Side-chain edits in a minibinder against GreA

The binder covers a surface of the Bacteroidales transcription elongation factor GreA that centres on a patch of hydrophobic side chains, many of them on strands. Loops border the patch, and a helix bearing glutamates and leucines completes the site. The binder itself has 84 residues and three helices. Every structure and binding outcome described here is computed, not measured.

Target sequence: MPQVHYMSQEGLDALKKELDEAIAQRPVIAAAIGEARDKGDLSENAEYESAREAQGLLELKIANLQDTIINAKVVDSSQIGTDKVQMLNTVKVKNLNADTVMTFTLVGEKEADFSKGRLAATTPIGRALMGHSKGDIVEAQVPAGLLKFEILEISF

Starting binder sequence: DLERGYRRIMDELAAEYREKFAAAEAAEKKERNERSIYLIFMIAQDIFLLESEEEESEGAIAEIIRGAVEFLEELEGKVMRIMQ

Modelled complex:
Amino acid sequence: MPQVHYMSQEGLDALKKELDEAIAQRPVIAAAIGEARDKGDLSENAEYESAREAQGLLELKIANLQDTIINAKVVDSSQIGTDKVQMLNTVKVKNLNADTVMTFTLVGEKEADFSKGRLAATTPIGRALMGHSKGDIVEAQVPAGLLKFEILEISF
Amino acid sequence: DLERGYRRIMDELAAEYREKFAAAEAAEKKERNERSIYLIFMIAQDIFLLESEEEESEGAIAEIIRGAVEFLEELEGKVMRIMQ
């Protein structure tokens, strides 16, 4: 079955950039394979085997990105409300455990990358935020314990 | 093969987390708390995603993923200790 992945235009652009960067690694890995091959006995060459493994995983990543992009459906940003937290909203929270302000965007699992501020909506923290409004204090159970946040802003 | 690829990915993940934890541990209290809560979010998300992938995996791959989850659970405990 085709899987449709709803996302913002910014989300799609980010995936396309990630795909371009992955494709750009093809010649780098191919060169590493060639260099390892030229240096020695391939039957005991860990460098060669590692490069071949990286190649296989790179091609899998590329295929997965292409599939996600081809099945993407961009949601019009003007139709996404900000009165309650929903998919594709950007949320600014104050973490009450560490007295720290954080900002992140709720996305699907395939777009998750918290280093870039993208939090999967299905995670414990994402689920705890869904449906809440500005000013709400929200609790999320994570393996390490209970986290508490105050929702400061909801935007798109 | 695919098994060796997963081992490499999980090893790289662990190395990146160890580096981030070391940076948080070395930081002054205010910055340490900020880095620590950021790590808690990253760890919580990665555990969820890895457990989902483990559920769809079998054999050695599932075991490799489980090992990564256990590493992250242990690291989360360390992060909680330095955050206070």

Each mutant carries one edit to the incumbent, the best design so far, and is compared with it. The starting binder is the first incumbent.

Q: Gln45, on the binder's second helix, hydrogen-bonds to the backbone of target Arg118 and Ala120 and rests against Leu119 and Thr123. What does Gln45→Asn do?

A: The mutant scores far below the incumbent, and no reliable bound arrangement emerges. Asparagine keeps the amide but is one methylene shorter, so it probably cannot reach the same backbone groups.

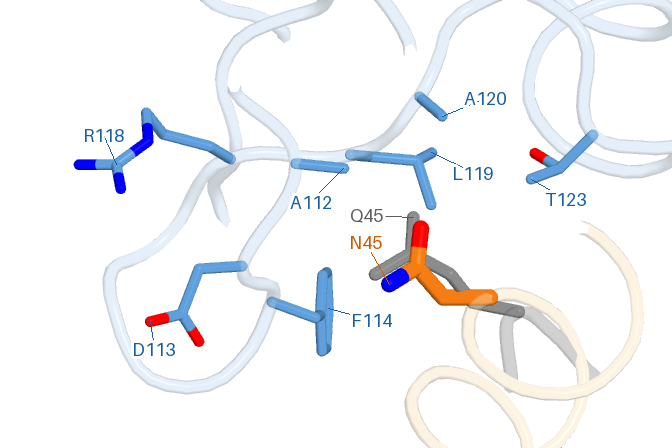
Gln45→Asn near target Arg118, Leu119, Ala120 and Thr123, with the old side chain gray, the new one orange and target residues blue. Dashes in these pictures mark polar contacts in a single prediction; the discussion ignores those that don't recur across predictions.

Q: Next door, binder Ala44 touches target Val142. How does Ala44→Pro fare?

A: Predicted binding is far weaker, and the binder's placement becomes uncertain. Proline lacks the backbone NH that a helix needs, so it likely distorts the helix that supplies much of the interface.

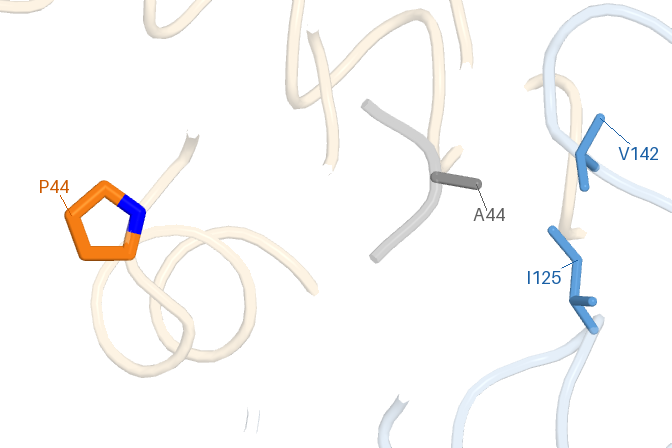
Ala44→Pro, laid onto the earlier design's pose, beside target Ile125 and Val142.

Q: Binder Tyr38, also on the second helix, lies against target Met102 and Phe114. What follows from Tyr38→Trp?

A: This mutant falls far below the incumbent. There is no dependable complex to inspect, but the larger indole may not fit where the tyrosine ring sits.

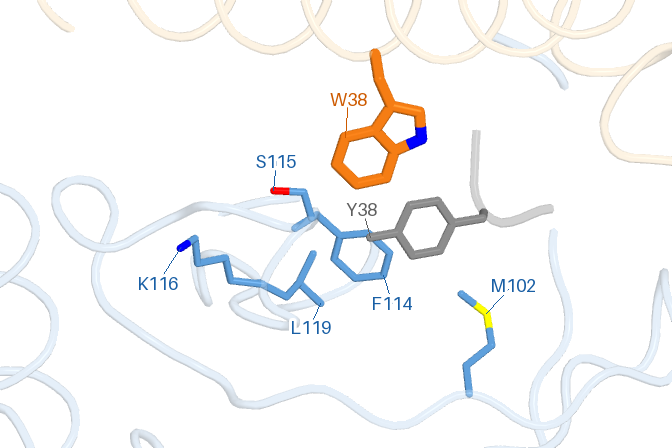
Tyr38→Trp, overlaid on the earlier design's pose, with target Met102, Phe114 and Leu119.

Q: On the binder's first helix, Arg4 lies along target Glu49 and Glu53 and forms a salt bridge with Glu49. What is the effect of Arg4→Trp?

A: Binding is predicted to be much weaker, with no clear docking position. The edit puts a bulky neutral ring beside acidic side chains, and the loss of charge pairing is a plausible cause.

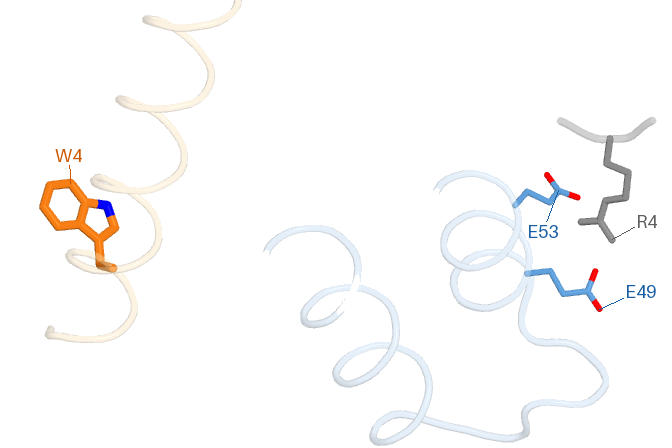
Arg4→Trp, placed on the earlier design's pose, next to target Glu49 and Glu53.

Q: From the second helix, binder Phe41 reaches among target Met102, Phe104, Phe114, Ile125, Leu147 and Phe149. Where does Phe41→Trp rank?

A: It scores far below the incumbent and cannot be placed on the target with confidence. Tryptophan is hydrophobic enough for these neighbours, so the likelier problem is that it overfills the pocket they form.

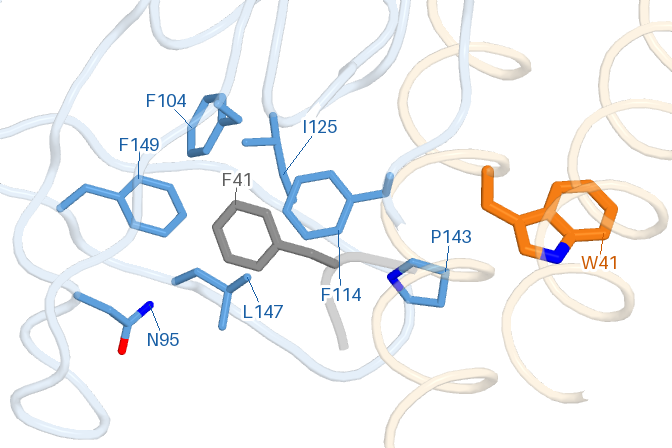
Phe41→Trp, laid onto the earlier design's pose, among target Phe104, Phe114, Ile125, Leu147 and Phe149.

Q: Glu76, on the binder's third helix, meets target Pro143 and Ala144 and hydrogen-bonds to the Ala144 backbone. What happens with Glu76→Tyr?

A: Predicted binding weakens sharply, leaving the geometry of the complex in doubt. A carboxylate is well suited to accepting a backbone hydrogen bond, and a long, rigid tyrosine probably cannot meet this loop in the same way.

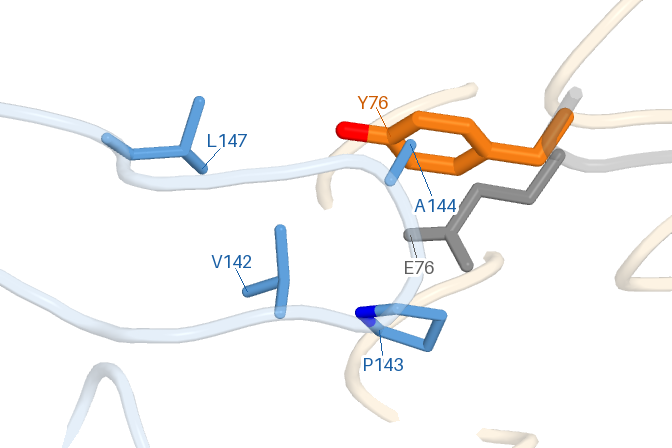
Glu76→Tyr beside target Val142, Pro143, Ala144 and Leu147.

Q: One turn along, binder Met80 also contacts target Ala144. How does Met80→Ile compare?

A: The mutant scores far lower and yields no trustworthy pose. Isoleucine is shorter than methionine and branches near the backbone, which may keep it from the loop, though so modest a contact hardly explains so large a drop.

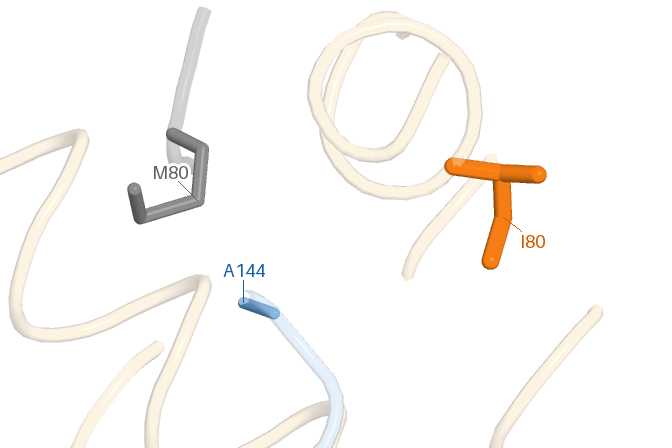
Met80→Ile, overlaid on the earlier design's pose, near target Ala144.

Q: The starting binder is still the incumbent, and its Ser52, on the second helix, makes no consistent contact with the target. What does Ser52→Arg do?

A: It scores above the starting binder and becomes the incumbent. Arg52 forms a salt bridge with target Glu109, and elsewhere binder Met83 comes against target Ala98. The long, positive side chain apparently reaches an acidic loop residue that serine leaves unpaired.

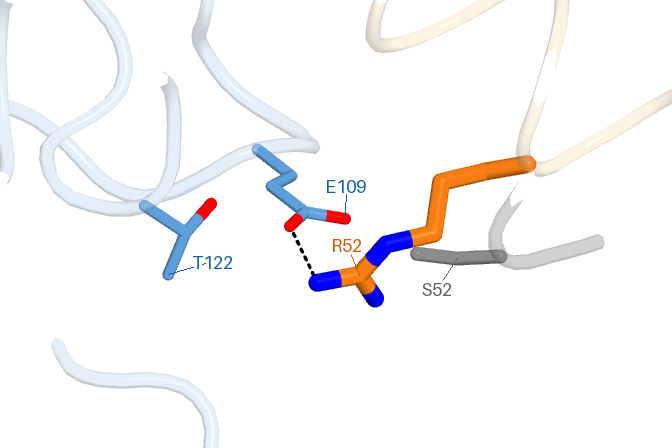
Ser52→Arg with target Glu109 and Thr122.

Q: Binder Gly77, on the third helix, only grazes target Ala144. What comes of Gly77→Ser?

A: Predicted binding is essentially unchanged, so Gly77 stays. Serine brushes Ala144 just as lightly, suggesting that there is room for a small side chain here but little for it to do.

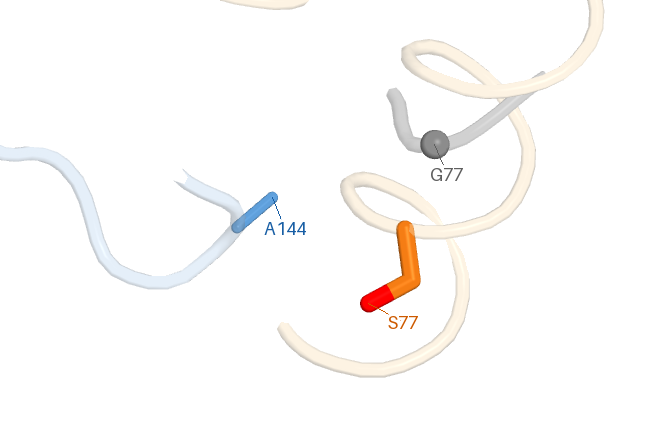
Gly77→Ser next to target Ala144.

Q: In the Arg52 incumbent, binder Gln45 still bonds to the backbone of target Arg118 and Ala120 and touches Leu119 and Thr123. How does Gln45→Trp fare?

A: The mutant lands far below the incumbent, without a well-defined binding mode. An indole cannot reproduce the paired donor and acceptor of an amide, and its bulk probably crowds the target backbone as well.

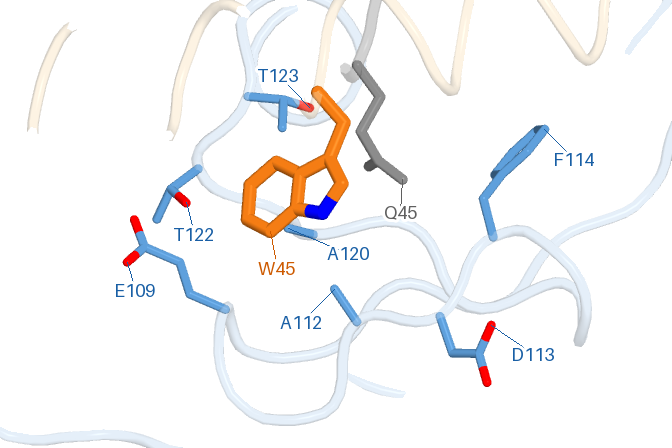
Gln45→Trp among target Ala112, Phe114, Ala120 and Thr123.

Q: Those same contacts of binder Gln45 are involved when Gln45→Asn is made with Arg52 present. What is the result in this background?

A: Predicted binding is again far weaker. This time the contacts can be read: Asn45 touches target Leu119 but loses the backbone hydrogen bonds and the contact with Thr123, while binder Ile47 parts from target Pro143. That supports the idea that the amide needs glutamine's reach.

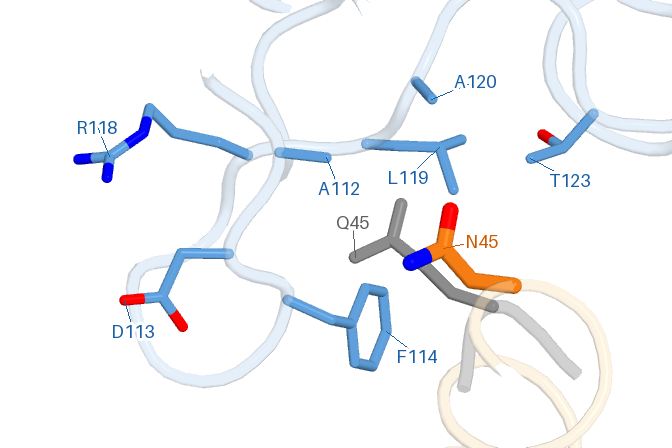
Gln45→Asn with target Arg118, Leu119, Ala120 and Thr123.

Q: Binder Arg52 pairs its charge with target Glu109. What is the effect of Arg52→Lys?

A: The two designs score about level, and Arg52 is retained. Lys52 keeps the salt bridge and also lies against Glu109. A positive charge on a long side chain seems to matter more than which group carries it.

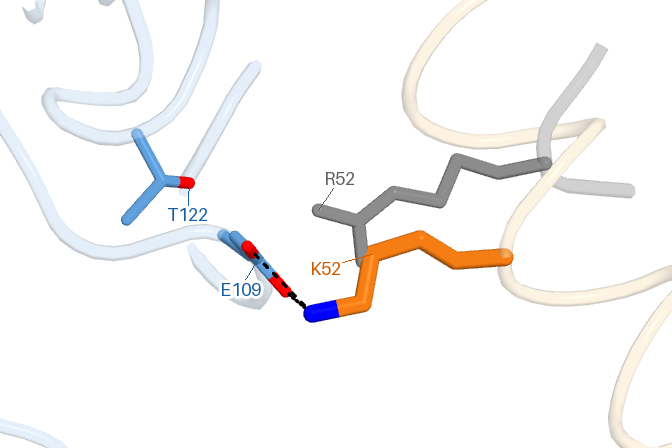
Arg52→Lys beside target Glu109 and Thr122.

Q: Phe48, on the binder's second helix, covers target Thr122, Thr123 and Pro124. Where does Phe48→Ile rank?

A: It scores far below the incumbent. The binder has no reliable placement, so contacts cannot show whether the trouble lies in removing the ring or in accommodating isoleucine.

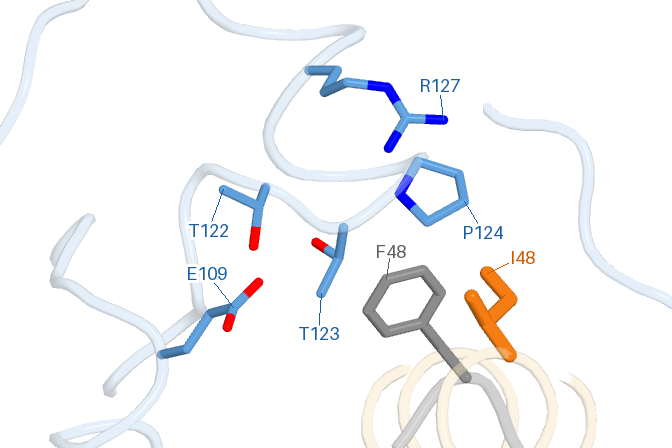
Phe48→Ile near target Thr122, Thr123 and Pro124.

Q: Gln45→Thr puts a short hydroxyl side chain where the binder's amide bonds to the backbone of target Arg118 and Ala120. What happens?

A: Predicted binding is weaker, and Gln45 stays. Thr45 makes only glancing contact with target Ala112, Phe114, Leu119 and Thr123. Binder Tyr38, Ala44 and Ile47 also lose touch with target Met102, Val142 and Pro143, respectively. Missing hydrogen bonds are again the likely cost, though it is unclear why threonine suffers less than asparagine.

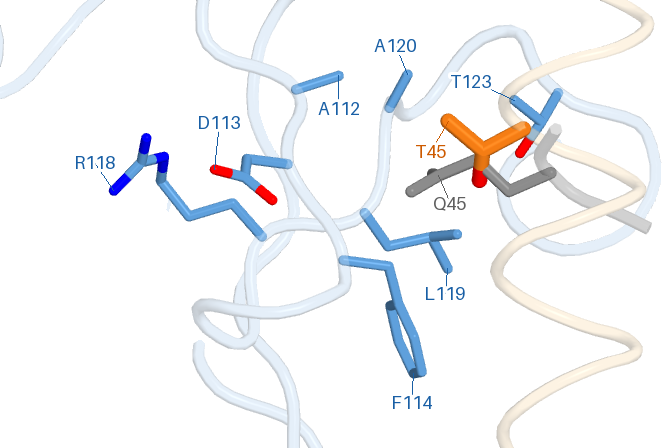
Gln45→Thr among target Ala112, Phe114, Leu119 and Thr123.

Q: The ring of binder Phe48 still rests on target Thr122, Thr123 and Pro124. What does Phe48→Val do?

A: This mutant scores above the incumbent and replaces it, carrying Phe48→Val/Ser52→Arg. Of the ring's partners, Val48 keeps only Thr123. Elsewhere, binder Phe41 gains target Leu119, binder Gln45 gains target Ala112, and binder Met80 gains target Gly145, while binder Tyr38, Ala44 and Ile47 give up target Met102, Val142 and Pro143, respectively.

The smaller side chain may let the binder settle differently against the central patch. Isoleucine's extra carbon might obstruct that shift, but the contacts do not explain so wide a gap between such similar residues.

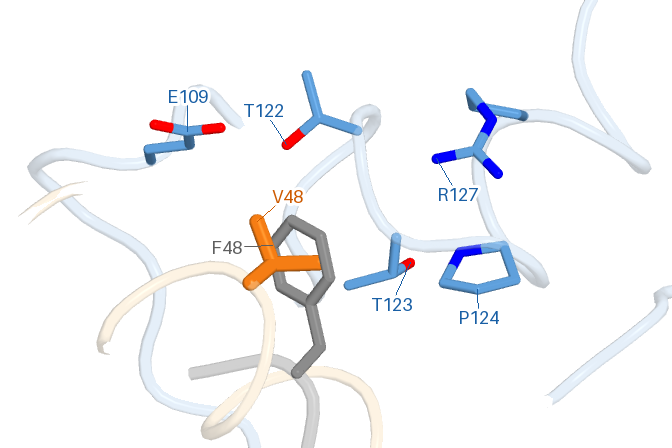
Phe48→Val with target Glu109, Thr122, Thr123 and Pro124.

Q: In this incumbent, binder Ile37 on the second helix sits against target Asn95, Met102 and Leu147. How does Ile37→Asn compare?

A: Predicted binding is stronger, and the edit joins the incumbent. Asn37 nestles against target Asn95 and Thr100 and hydrogen-bonds to them. Binder Asn33 gains a hydrogen bond to the backbone of target Ala98, binder Tyr38 regains target Met102, and binder Glu73 meets target Pro143, although binder Gln45 loses target Thr123. This position lies where the hydrophobic patch gives way to polar residues, and an amide probably satisfies groups that isoleucine can only cover.

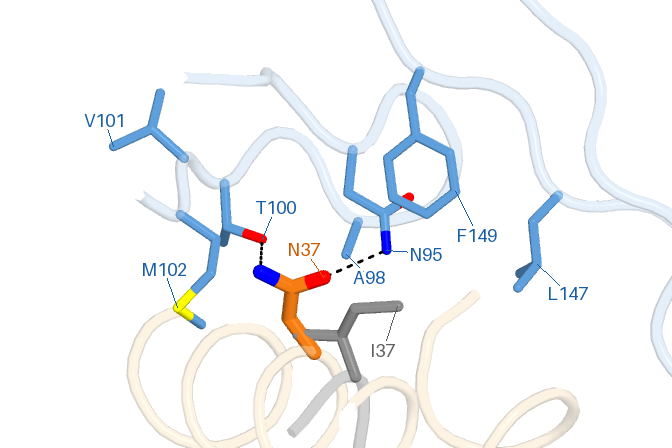
Ile37→Asn near target Asn95, Ala98, Thr100 and Met102.

Q: Binder Phe41 is now surrounded by target Met102, Phe104, Phe114, Leu119, Ile125 and Phe149. What follows from Phe41→Val?

A: The mutant scores below the incumbent, so Phe41 remains. Val41 keeps target Met102, Phe114 and Ile125 but no longer reaches Phe104, Leu119 or Phe149. Nearby, binder Asn37 picks up target Met102, binder Gln45 trades target Ala112 for Thr123, and binder Tyr38 and Val48 lose contact with target Met102 and Glu109, respectively. Valine seems to underfill the pocket that tryptophan may overfill.

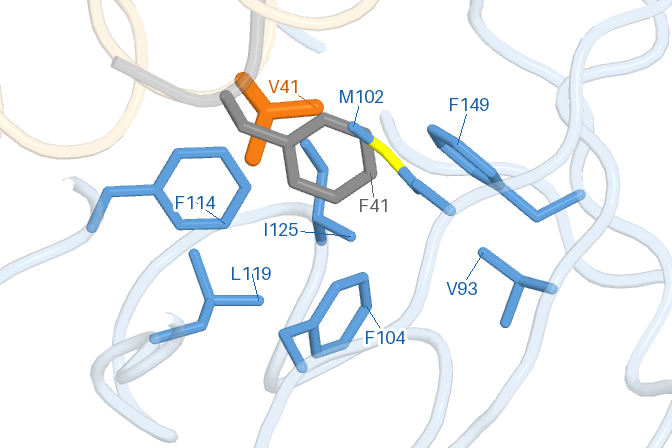
Phe41→Val among target Met102, Phe104, Phe114, Leu119, Ile125 and Phe149.

The best design of the series is Ile37→Asn/Phe48→Val/Ser52→Arg. It scores far above the starting binder, and its interface is predicted with confidence.

Final binder sequence: DLERGYRRIMDELAAEYREKFAAAEAAEKKERNERSNYLIFMIAQDIVLLEREEEESEGAIAEIIRGAVEFLEELEGKVMRIMQ

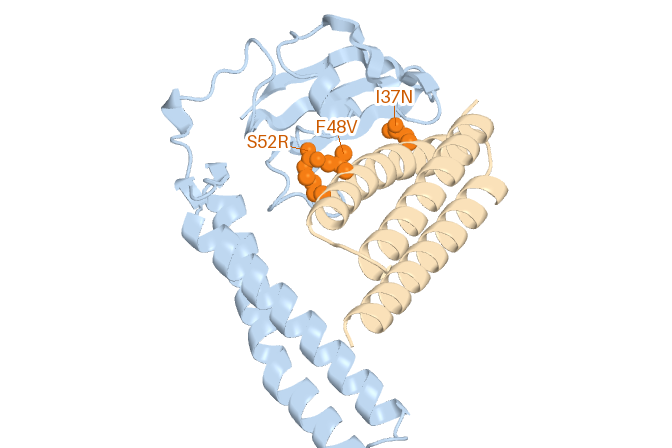
The whole final complex, with the target pale blue, the binder pale orange and the side chains that differ from the start shown as orange spheres.

Against this surface of GreA, the predictions favor an interface carried mainly by the binder's second helix. They favor phenylalanine at binder position 41 to fill the hydrophobic pocket, with tyrosine beside it at 38, and glutamine at 45 to reach the backbone of target Arg118 and Ala120. Around that centre they favor asparagine at 37 for target Asn95 and Thr100, a compact valine at 48, and arginine or lysine at 52 for target Glu109. On the other helices, the preferred binder residues are Arg4, facing target Glu49 and Glu53, and Glu76 and Met80, holding the target loop around Ala144. Binder position 77 accepts glycine or serine.

The predictions argue against proline at binder position 44, tryptophan at 4, 38, 41 or 45, tyrosine at 76, and the shorter side chains tried at 41 and 45. They also warn against assuming that a similar residue will serve: asparagine for glutamine at 45, isoleucine for methionine at 80, and isoleucine rather than valine at 48 all give far weaker predicted binding.